Scientist: The target is the bacterial toxin YoeB: MNPNNTLSLKFDDNAWEDYLFWQKTDKQTLKRINELIKNARRTPFEGIGKPEPLKGELAGFWSRRIDREHRLVYTVEDDTLVLAACRYHYQ

The starting nanobody, numbered sequentially rather than by an antibody scheme, is: QLQLVESGGGLVQAGGSMRLSCAASGTISDYAVGWHRQAPGKQRELVAKILFDITKYDDSVKGRFTISRDNTKNTVYLQMNSLKVEDTAVYYCAALYLGGVTKSYWGQGTQVTVSS

Backbone model:
Amino acid sequence: MNPNNTLSLKFDDNAWEDYLFWQKTDKQTLKRINELIKNARRTPFEGIGKPEPLKGELAGFWSRRIDREHRLVYTVEDDTLVLAACRYHYQ
Amino acid sequence: QLQLVESGGGLVQAGGSMRLSCAASGTISDYAVGWHRQAPGKQRELVAKILFDITKYDDSVKGRFTISRDNTKNTVYLQMNSLKVEDTAVYYCAALYLGGVTKSYWGQGTQVTVSS
């Protein structure tokens, strides 16, 4: 656990590829994603981006709004924020 | 339209092992996939799920069951070890599409019977 109750961060390979996509194509969106990640590391279930729990086969994962088309999808495991995706809209 | 077919079920003695397969009719890399089970007279319950390389398990099976996927074969597996009589159920795989329009698909199930 990080000393300030900030979760450690892990990228699934899919989330990393999404992140690299934004790094190459849209720095403004990447900046928004970084803000969401920073907030989620401290308060994974509250905060900016309208965090909501997902359902069905995605139960246990959470979603925050990047923009109209894109979501940050993540879960918490062993004091780690595990990012699953930061591109496209998963419901 | 994605079709899912479970296989690998059968009769096994308590303490034994079994591997279930969920073969998909098409590419499943963009799906969240879960194994569910339903015992006689009980509600269907989620057992394990996988999204990309992220796995989650029901507490009753942690340490005994392992979910995995092989995207080149469009197949998801459930390795079940240290089986108990209470694991007896029909096991279903379900897949939830992650892109665009959200849609779920279910297999027809495979029976697992654990005898003492």
């Amino acid at each position: 656990m990080n000393p300030n109750n900030t979760l450690s961060l892990k990228f699934d390979d899919n989330a990393w590829e999404d992140y690299l996509f934004w790094q190459k194509t849209d720095k403004q969106t990447l900046k928004r994603i970084n803000e969401l990640i920073k907030n989620a590391r401290r308060t994974p279930f509250e905060g900016i981006g309208k965090p909501e729990p997902l359902k069905g086969e995605l139960a246990g994962f959470w979603s925050r709004r990047i923009d109209r088309e894109h979501r940050l999808v993540y879960t918490v495991e062993d004091d780690t924020l595990v990012l699953a995706a930061c591109r496209y809209h998963y419901q | 339209q994605l079709q899912l077919v479970e296989s690998g079920g059968g009769l096994v003695q308590a303490g034994g092992s079994m591997r279930l397969s969920c073969a998909a009719s098409g590419t499943i890399s963009d799906y969240a996939v879960g194994w569910h089970r339903q015992a006689p007279g009980k509600q269907r319950e989620l057992v394990a799920k996988i999204l990309f390389d992220i796995t989650k398990y029901d507490d009753s099976v942690k340490g005994r069951f392992t979910i995995s996927r092989d995207n080149t074969k469009n197949t998801v597996y459930l390795q079940m070890n240290s089986l108990k009589v209470e694991d007896t159920a029909v096991y279903y795989c379900a897949a939830l599409y992650l892109g665009g329009v959200t849609k779920s698909y279910w297999g027809q199930g495979t029976q697992v019977t654990v005898s003492s």

Colleague: Every structure and effect here comes from computer prediction, not measurement.

Scientist: The first variant changes binder Val33 to Lys in CDR1 and Lys49 to Phe in CDR2. The valine grazes target Glu57, and the lysine hydrogen-bonds to the backbone of target Ala59. Keep or toss?

Colleague: Toss; predicted binding is far worse, and the binder has no reliable placement. Phenylalanine cannot make that hydrogen bond, though either mutation could be responsible.

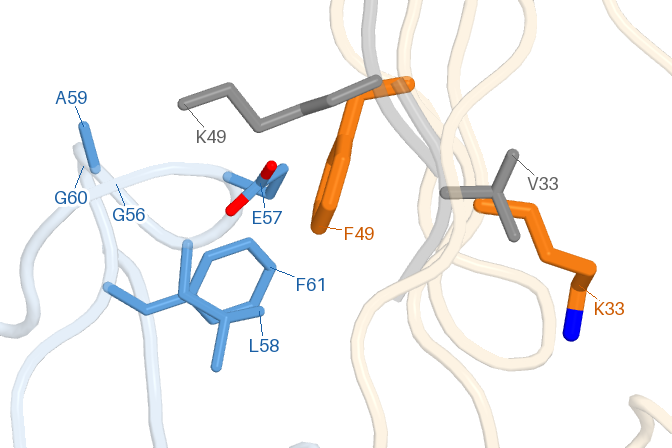
Lys49 to Phe and Val33 to Lys near target Glu57 and Ala59, with old side chains gray, new ones orange and target residues blue. Dashes in these pictures mark polar contacts in a single prediction; a bond that most other predictions lack is treated as absent in the text.

Scientist: Binder Gly99, in CDR3, has no consistent target contact. Would Gly99 to Pro bind less well than the starting design?

Colleague: No, it should bind about as well, and it is not carried forward. Proline only brushes target His89 and Tyr90, while binder Ala32 and Ala94 lose their packing against target Glu57.

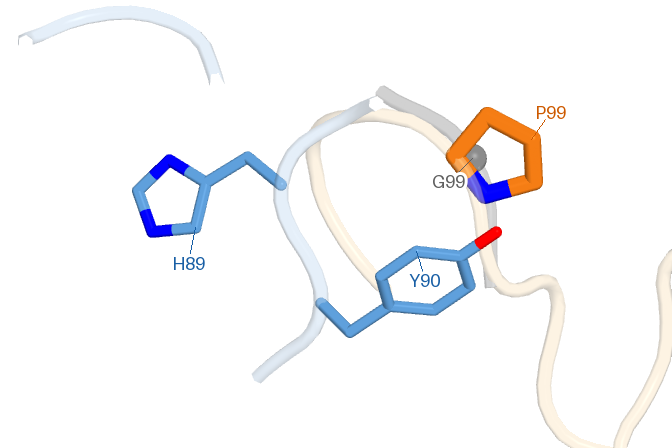
Gly99 to Pro beside target His89 and Tyr90.

Scientist: Suppose binder Val33 to Ile comes with Phe52 to Val. Val33 skims target Glu57, while Phe52, in CDR2, rests against target Asn14 and Ala84. Is this a poorer binder?

Colleague: Yes, a far poorer one in the prediction, with no dependable binding position. Valine probably cannot cover the surface the aromatic ring does, but the isoleucine may also contribute.

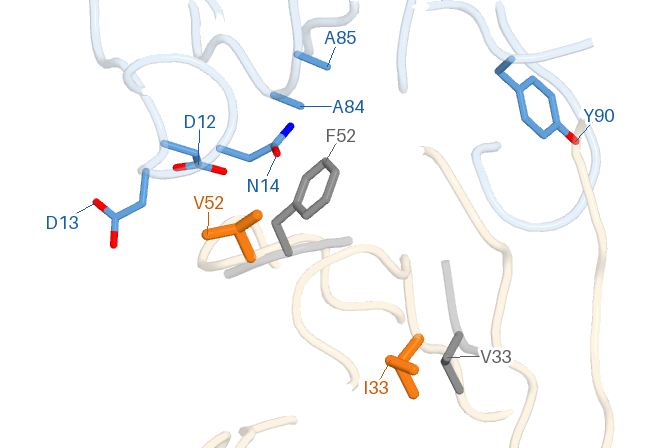
Phe52 to Val and Val33 to Ile, with target Asn14 and Ala84.

Scientist: Binder Leu51, in CDR2, lies against target Leu58 and Phe61; binder Thr102, in CDR3, just reaches target Gln91. Does Leu51 to Ile with Thr102 to Leu improve or spoil binding?

Colleague: It is predicted to spoil it badly, leaving the complex uncertain. Isoleucine branches closer to the backbone and may fit that hydrophobic patch poorly, although its effect is not isolated.

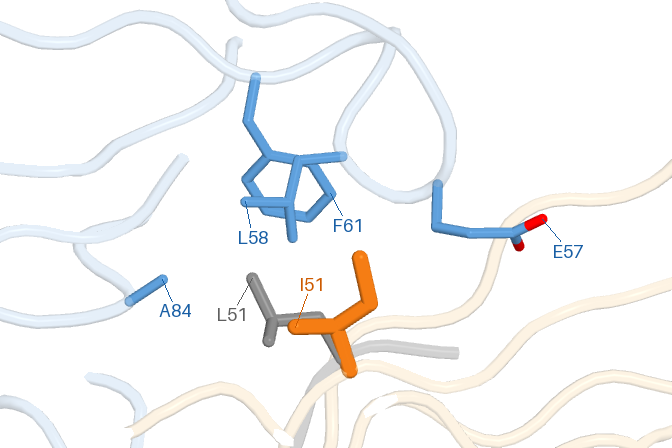
Leu51 to Ile near target Leu58 and Phe61.

Scientist: Next are binder Asp53 to Thr in CDR2 and Ser104 to Thr in CDR3. The aspartate sits near the like charges of target Asp12 and Asp13, its backbone hydrogen-bonding to the former. The serine grazes target Glu57. Could these weaken the interaction?

Colleague: Unlikely; they are expected to strengthen it, and this becomes the current lead. Thr53 keeps the backbone bond and adds hydrogen bonding and packing with target Asp12. Thr104 makes no lasting contact, and binder Ala32 and Ala94 lose packing. The added contacts may help, but neither mutation can take sole credit.

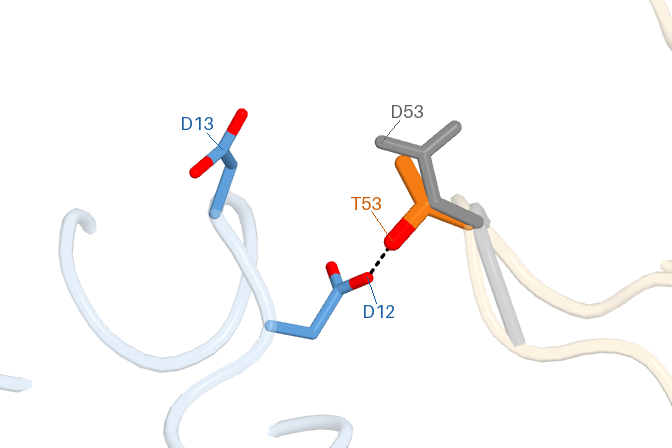
Asp53 to Thr beside target Asp12 and Asp13.

Scientist: Binder Ala94, in CDR3, now scarcely meets target Glu57. Rate Ala94 to His: helps, hurts or neutral?

Colleague: It helps predicted binding and joins the current lead. Histidine packs against target Glu57 and hydrogen-bonds to it, plausibly giving the carboxylate a polar partner. Binder Lys49 gains a bond to that residue's backbone, while binder Leu98 loses its packing with target Leu58.

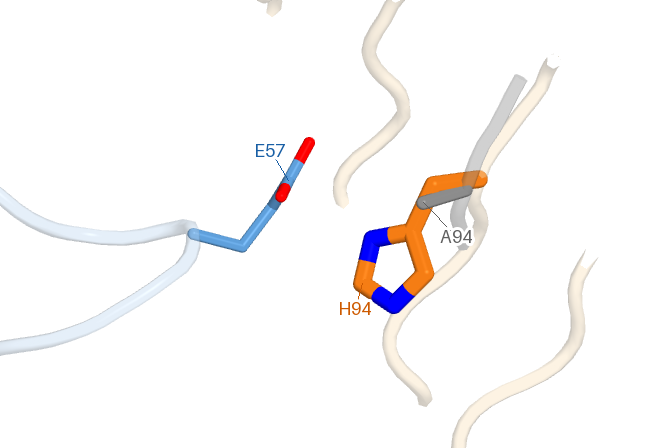
Ala94 to His beside target Glu57.

Scientist: In CDR3, binder Leu96 leans on target Glu57 and Leu58, and binder Gly99 brushes target His89. Leu96 to Thr with Gly99 to Pro: keep or toss?

Colleague: Toss; modelled binding worsens. Thr96 retains target Glu57 but not Leu58, which binder Leu98 picks up, and Pro99 has no stable contact. The binder's framework His36 loses its hydrogen bond to target Glu57, which may explain the pair's cost.

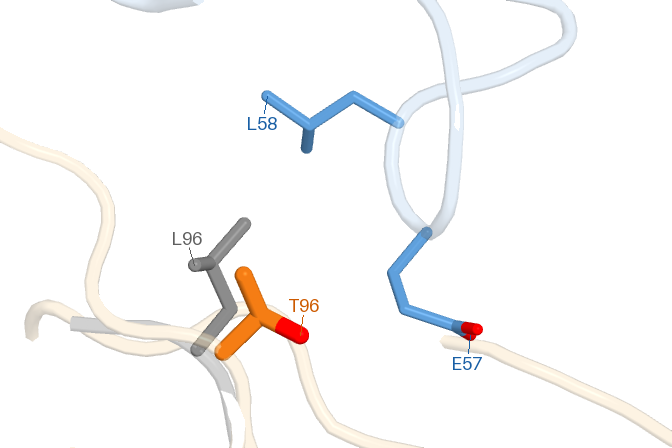
Leu96 to Thr beside target Glu57 and Leu58.

Scientist: Binder Gly34, in CDR1, has no regular contact, while binder Thr53 hydrogen-bonds to target Asp12. Would Gly34 to Asn with Thr53 to Val bind less well than the current lead?

Colleague: Yes, far less well by prediction, and no trustworthy arrangement emerges. Valine lacks threonine's hydroxyl, and asparagine may crowd a spot suited to glycine; either could matter.

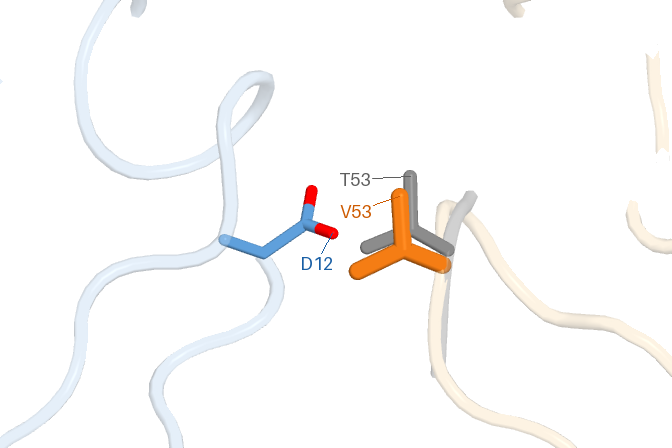
Thr53 to Val beside target Asp12.

Scientist: Suppose CDR1 carries Ala32 to Gly and Gly34 to Ser. The alanine lightly touches target Leu58, and the glycine has no steady partner. Does the binder become poorer?

Colleague: Yes, its computed binding is much poorer. Ser34 does hydrogen-bond to target Glu57, while Gly32 makes no consistent contact. Crowding or altered backbone flexibility might outweigh the new bond.

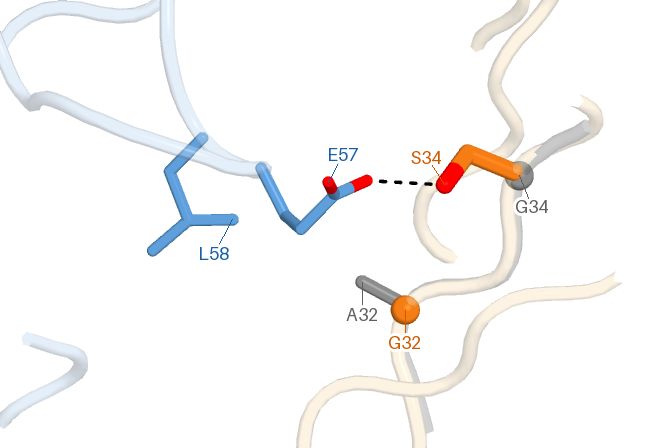
Gly34 to Ser and Ala32 to Gly near target Glu57 and Leu58.

Scientist: Binder His94 bonds to and packs against target Glu57, and binder Leu96 contacts target Glu57 and Leu58. Does His94 to Ala with Leu96 to Thr tend to improve or spoil binding?

Colleague: It improves predicted binding, and both enter the current lead. Thr96 packs against both target residues and hydrogen-bonds to the Glu57 backbone. Binder Ala32, His36 and Ala94 also pack against that glutamate, though binder Lys49 loses its bond there and binder Lys56 leaves target Gly60. Only Thr96 separates this variant from the earlier lead with Ala94 and Thr53, so threonine appears helpful in this setting, perhaps because alanine leaves it room to reach the backbone.

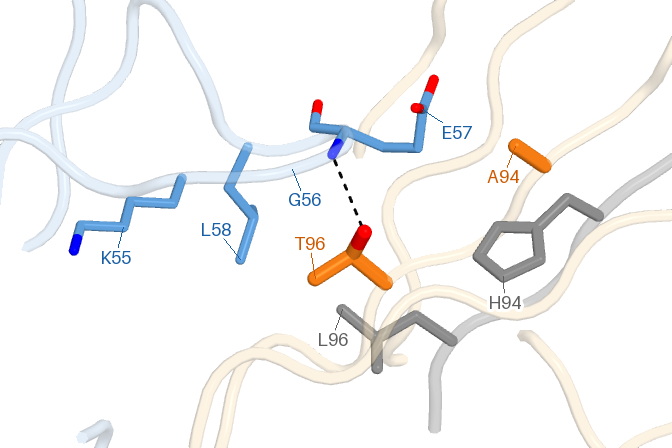
Leu96 to Thr and His94 to Ala along target Lys55 through Leu58.

Scientist: Binder Gly99 now skims target His89 and Tyr90. Could Gly99 to Pro alone weaken the interaction?

Colleague: Yes, it is predicted to weaken it, so glycine stays. Proline grazes only target His89, a change too small to explain much. Its rigidity may suit this version of CDR3 less than the starting one.

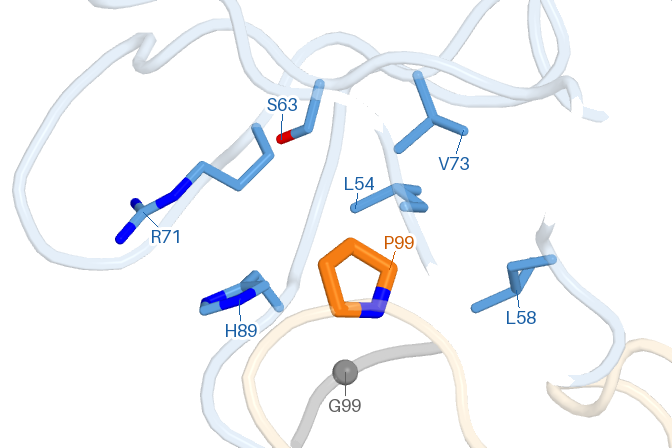
Gly99 to Pro near target Leu54, Val73 and His89, with the old binder overlaid on the new pose.

Scientist: Binder Thr55, in CDR2, just reaches target Glu77, and binder Thr96 holds target Glu57 and Leu58. How do you rate Thr55 to Arg with Thr96 to Arg?

Colleague: It hurts modelled binding severely. Arg55 still only grazes target Glu77. Arg96 forms a salt bridge with target Glu57 and stays against Leu58, but the backbone bond disappears, as does packing by binder His36. Complementary charge seemingly cannot replace a close fit.

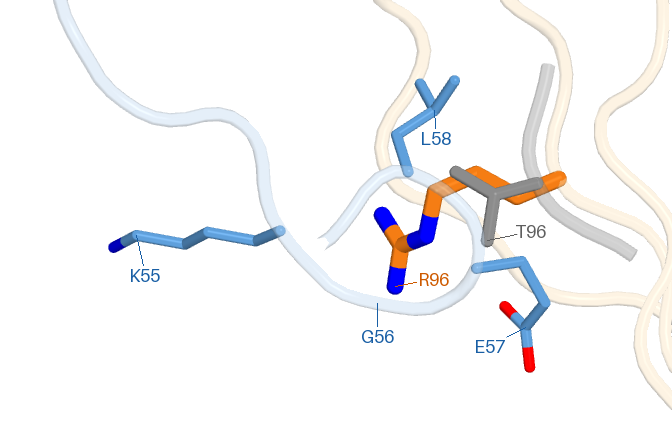
Thr96 to Arg beside target Glu57 and Leu58.

Scientist: Binder Gly34 now brushes target Glu57, and binder Gly100, in CDR3, brushes target Gln91. Gly34 to Asp with Gly100 to Pro: keep or toss?

Colleague: Toss; expected binding falls sharply. Asp34 hardly touches target Glu57, and Pro100 has no firm contact. Binder His36 loses its hydrogen bond and Ala32 its packing, despite gains by binder Lys49 and Lys56. An acid near that glutamate may disturb the site, though proline could also distort CDR3.

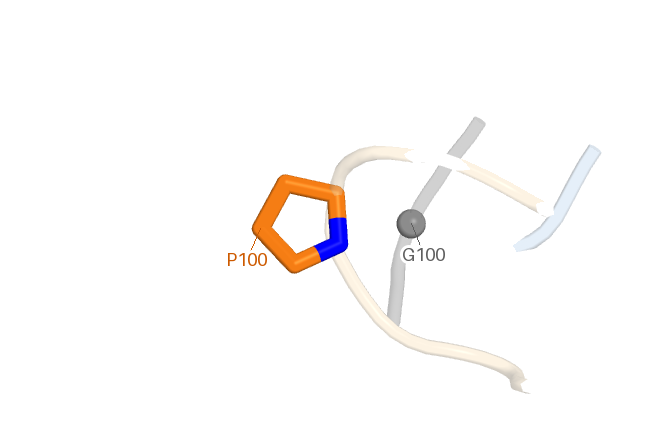
Gly100 to Pro, with the old binder overlaid on the new pose and no target residue near enough to draw.

Scientist: Binder Lys49 bonds to the backbone of target Ala59, and binder Ile54, in CDR2, nestles among target Asp12, Phe61, Val82 and Ala84. Would Lys49 to Gln with Ile54 to Arg bind less well?

Colleague: Yes, predicted binding is far weaker, with no convincing docked position. A long, charged arginine probably suits that largely hydrophobic patch poorly, and losing the lysine may add to the cost.

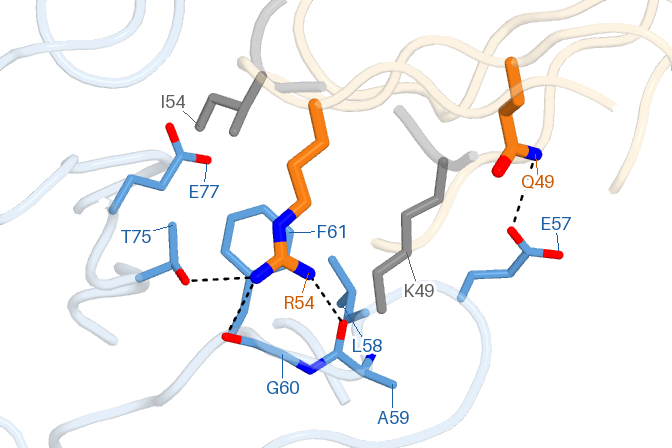
Ile54 to Arg and Lys49 to Gln near target Ala59, Phe61 and Glu77.

Scientist: Suppose binder Thr53 to Asp comes with Gly100 to Asp. The threonine hydrogen-bonds to target Asp12, and the glycine skims target Gln91. Is the binder poorer?

Colleague: No, it is predicted to be better, and it becomes the current lead. Asp53 keeps the backbone bond but again faces the acidic target Asp12 and Asp13. Asp100 has no persistent contact, and binder Lys49 regains its bond to the target Glu57 backbone. These contacts do not clearly explain the gain.

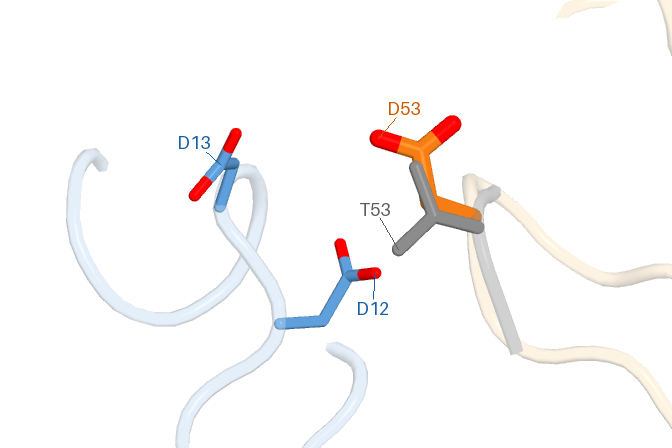
Thr53 to Asp beside target Asp12 and Asp13.

Scientist: Binder Asp30, in CDR1, has no settled contact, while binder Ile54 occupies the patch around target Phe61, Val82 and Ala84. Does Asp30 to Tyr with Ile54 to Trp improve or spoil binding?

Colleague: It spoils computed binding substantially. Tyr30 packs against and bonds to target His89, and binder Tyr31 and Tyr97 gain contacts with the target's tail. Trp54 touches target Phe61 and bonds to Glu77 but abandons Asp12, Val82 and Ala84, while binder Lys56 loses packing with target Phe61 and its bond to Thr75. Tryptophan may simply be too bulky here.

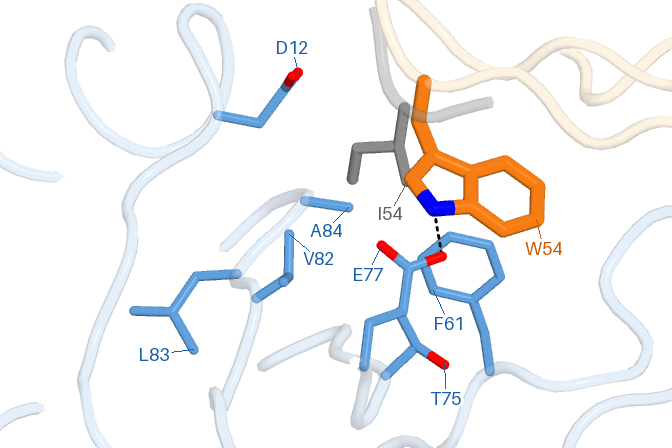
Ile54 to Trp among target Phe61, Glu77, Val82 and Ala84.

Scientist: Which variant is best overall?

Colleague: The one carrying Leu96 to Thr, Gly100 to Asp and Ser104 to Thr. It has a confidently modelled interface and is predicted to bind far better than the start: QLQLVESGGGLVQAGGSMRLSCAASGTISDYAVGWHRQAPGKQRELVAKILFDITKYDDSVKGRFTISRDNTKNTVYLQMNSLKVEDTAVYYCAATYLGDVTKTYWGQGTQVTVSS

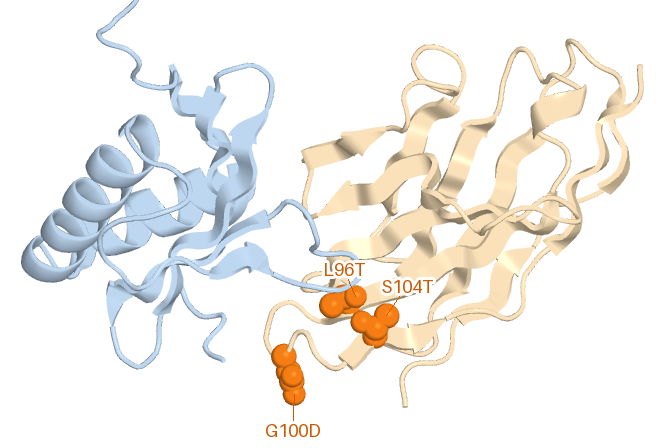
The final complex, with the target pale blue, the binder pale orange and side chains that differ from the start as orange spheres.

Scientist: What does YoeB want from a binder?

Colleague: The predictions favor closely fitting hydrophobic side chains in CDR2: Leu51, Phe52 and Ile54 cover target Leu58, Phe61, Val82 and Ala84. Alongside them, binder Lys56 supplies a hydrogen bond to target Thr75 and a salt bridge to Glu77.

Around the target's Glu57 loop, they favor hydrogen-bond donors at binder His36, Lys49 and Thr96, with small Ala32 and Ala94 packed nearby; histidine at 94 also helps when 96 is leucine. Binder Leu98 adds nonpolar contact with target Leu58 and Val73, and binder Val101 with target Leu54 and Lys55.

They disfavor replacing binder Gly34, reshaping the CDR2 hydrophobic residues, or putting arginine at 96, although those warnings rest on paired mutations. Proline at 99 is neutral at best. Extra bonds appear worthwhile only when the surrounding fit survives.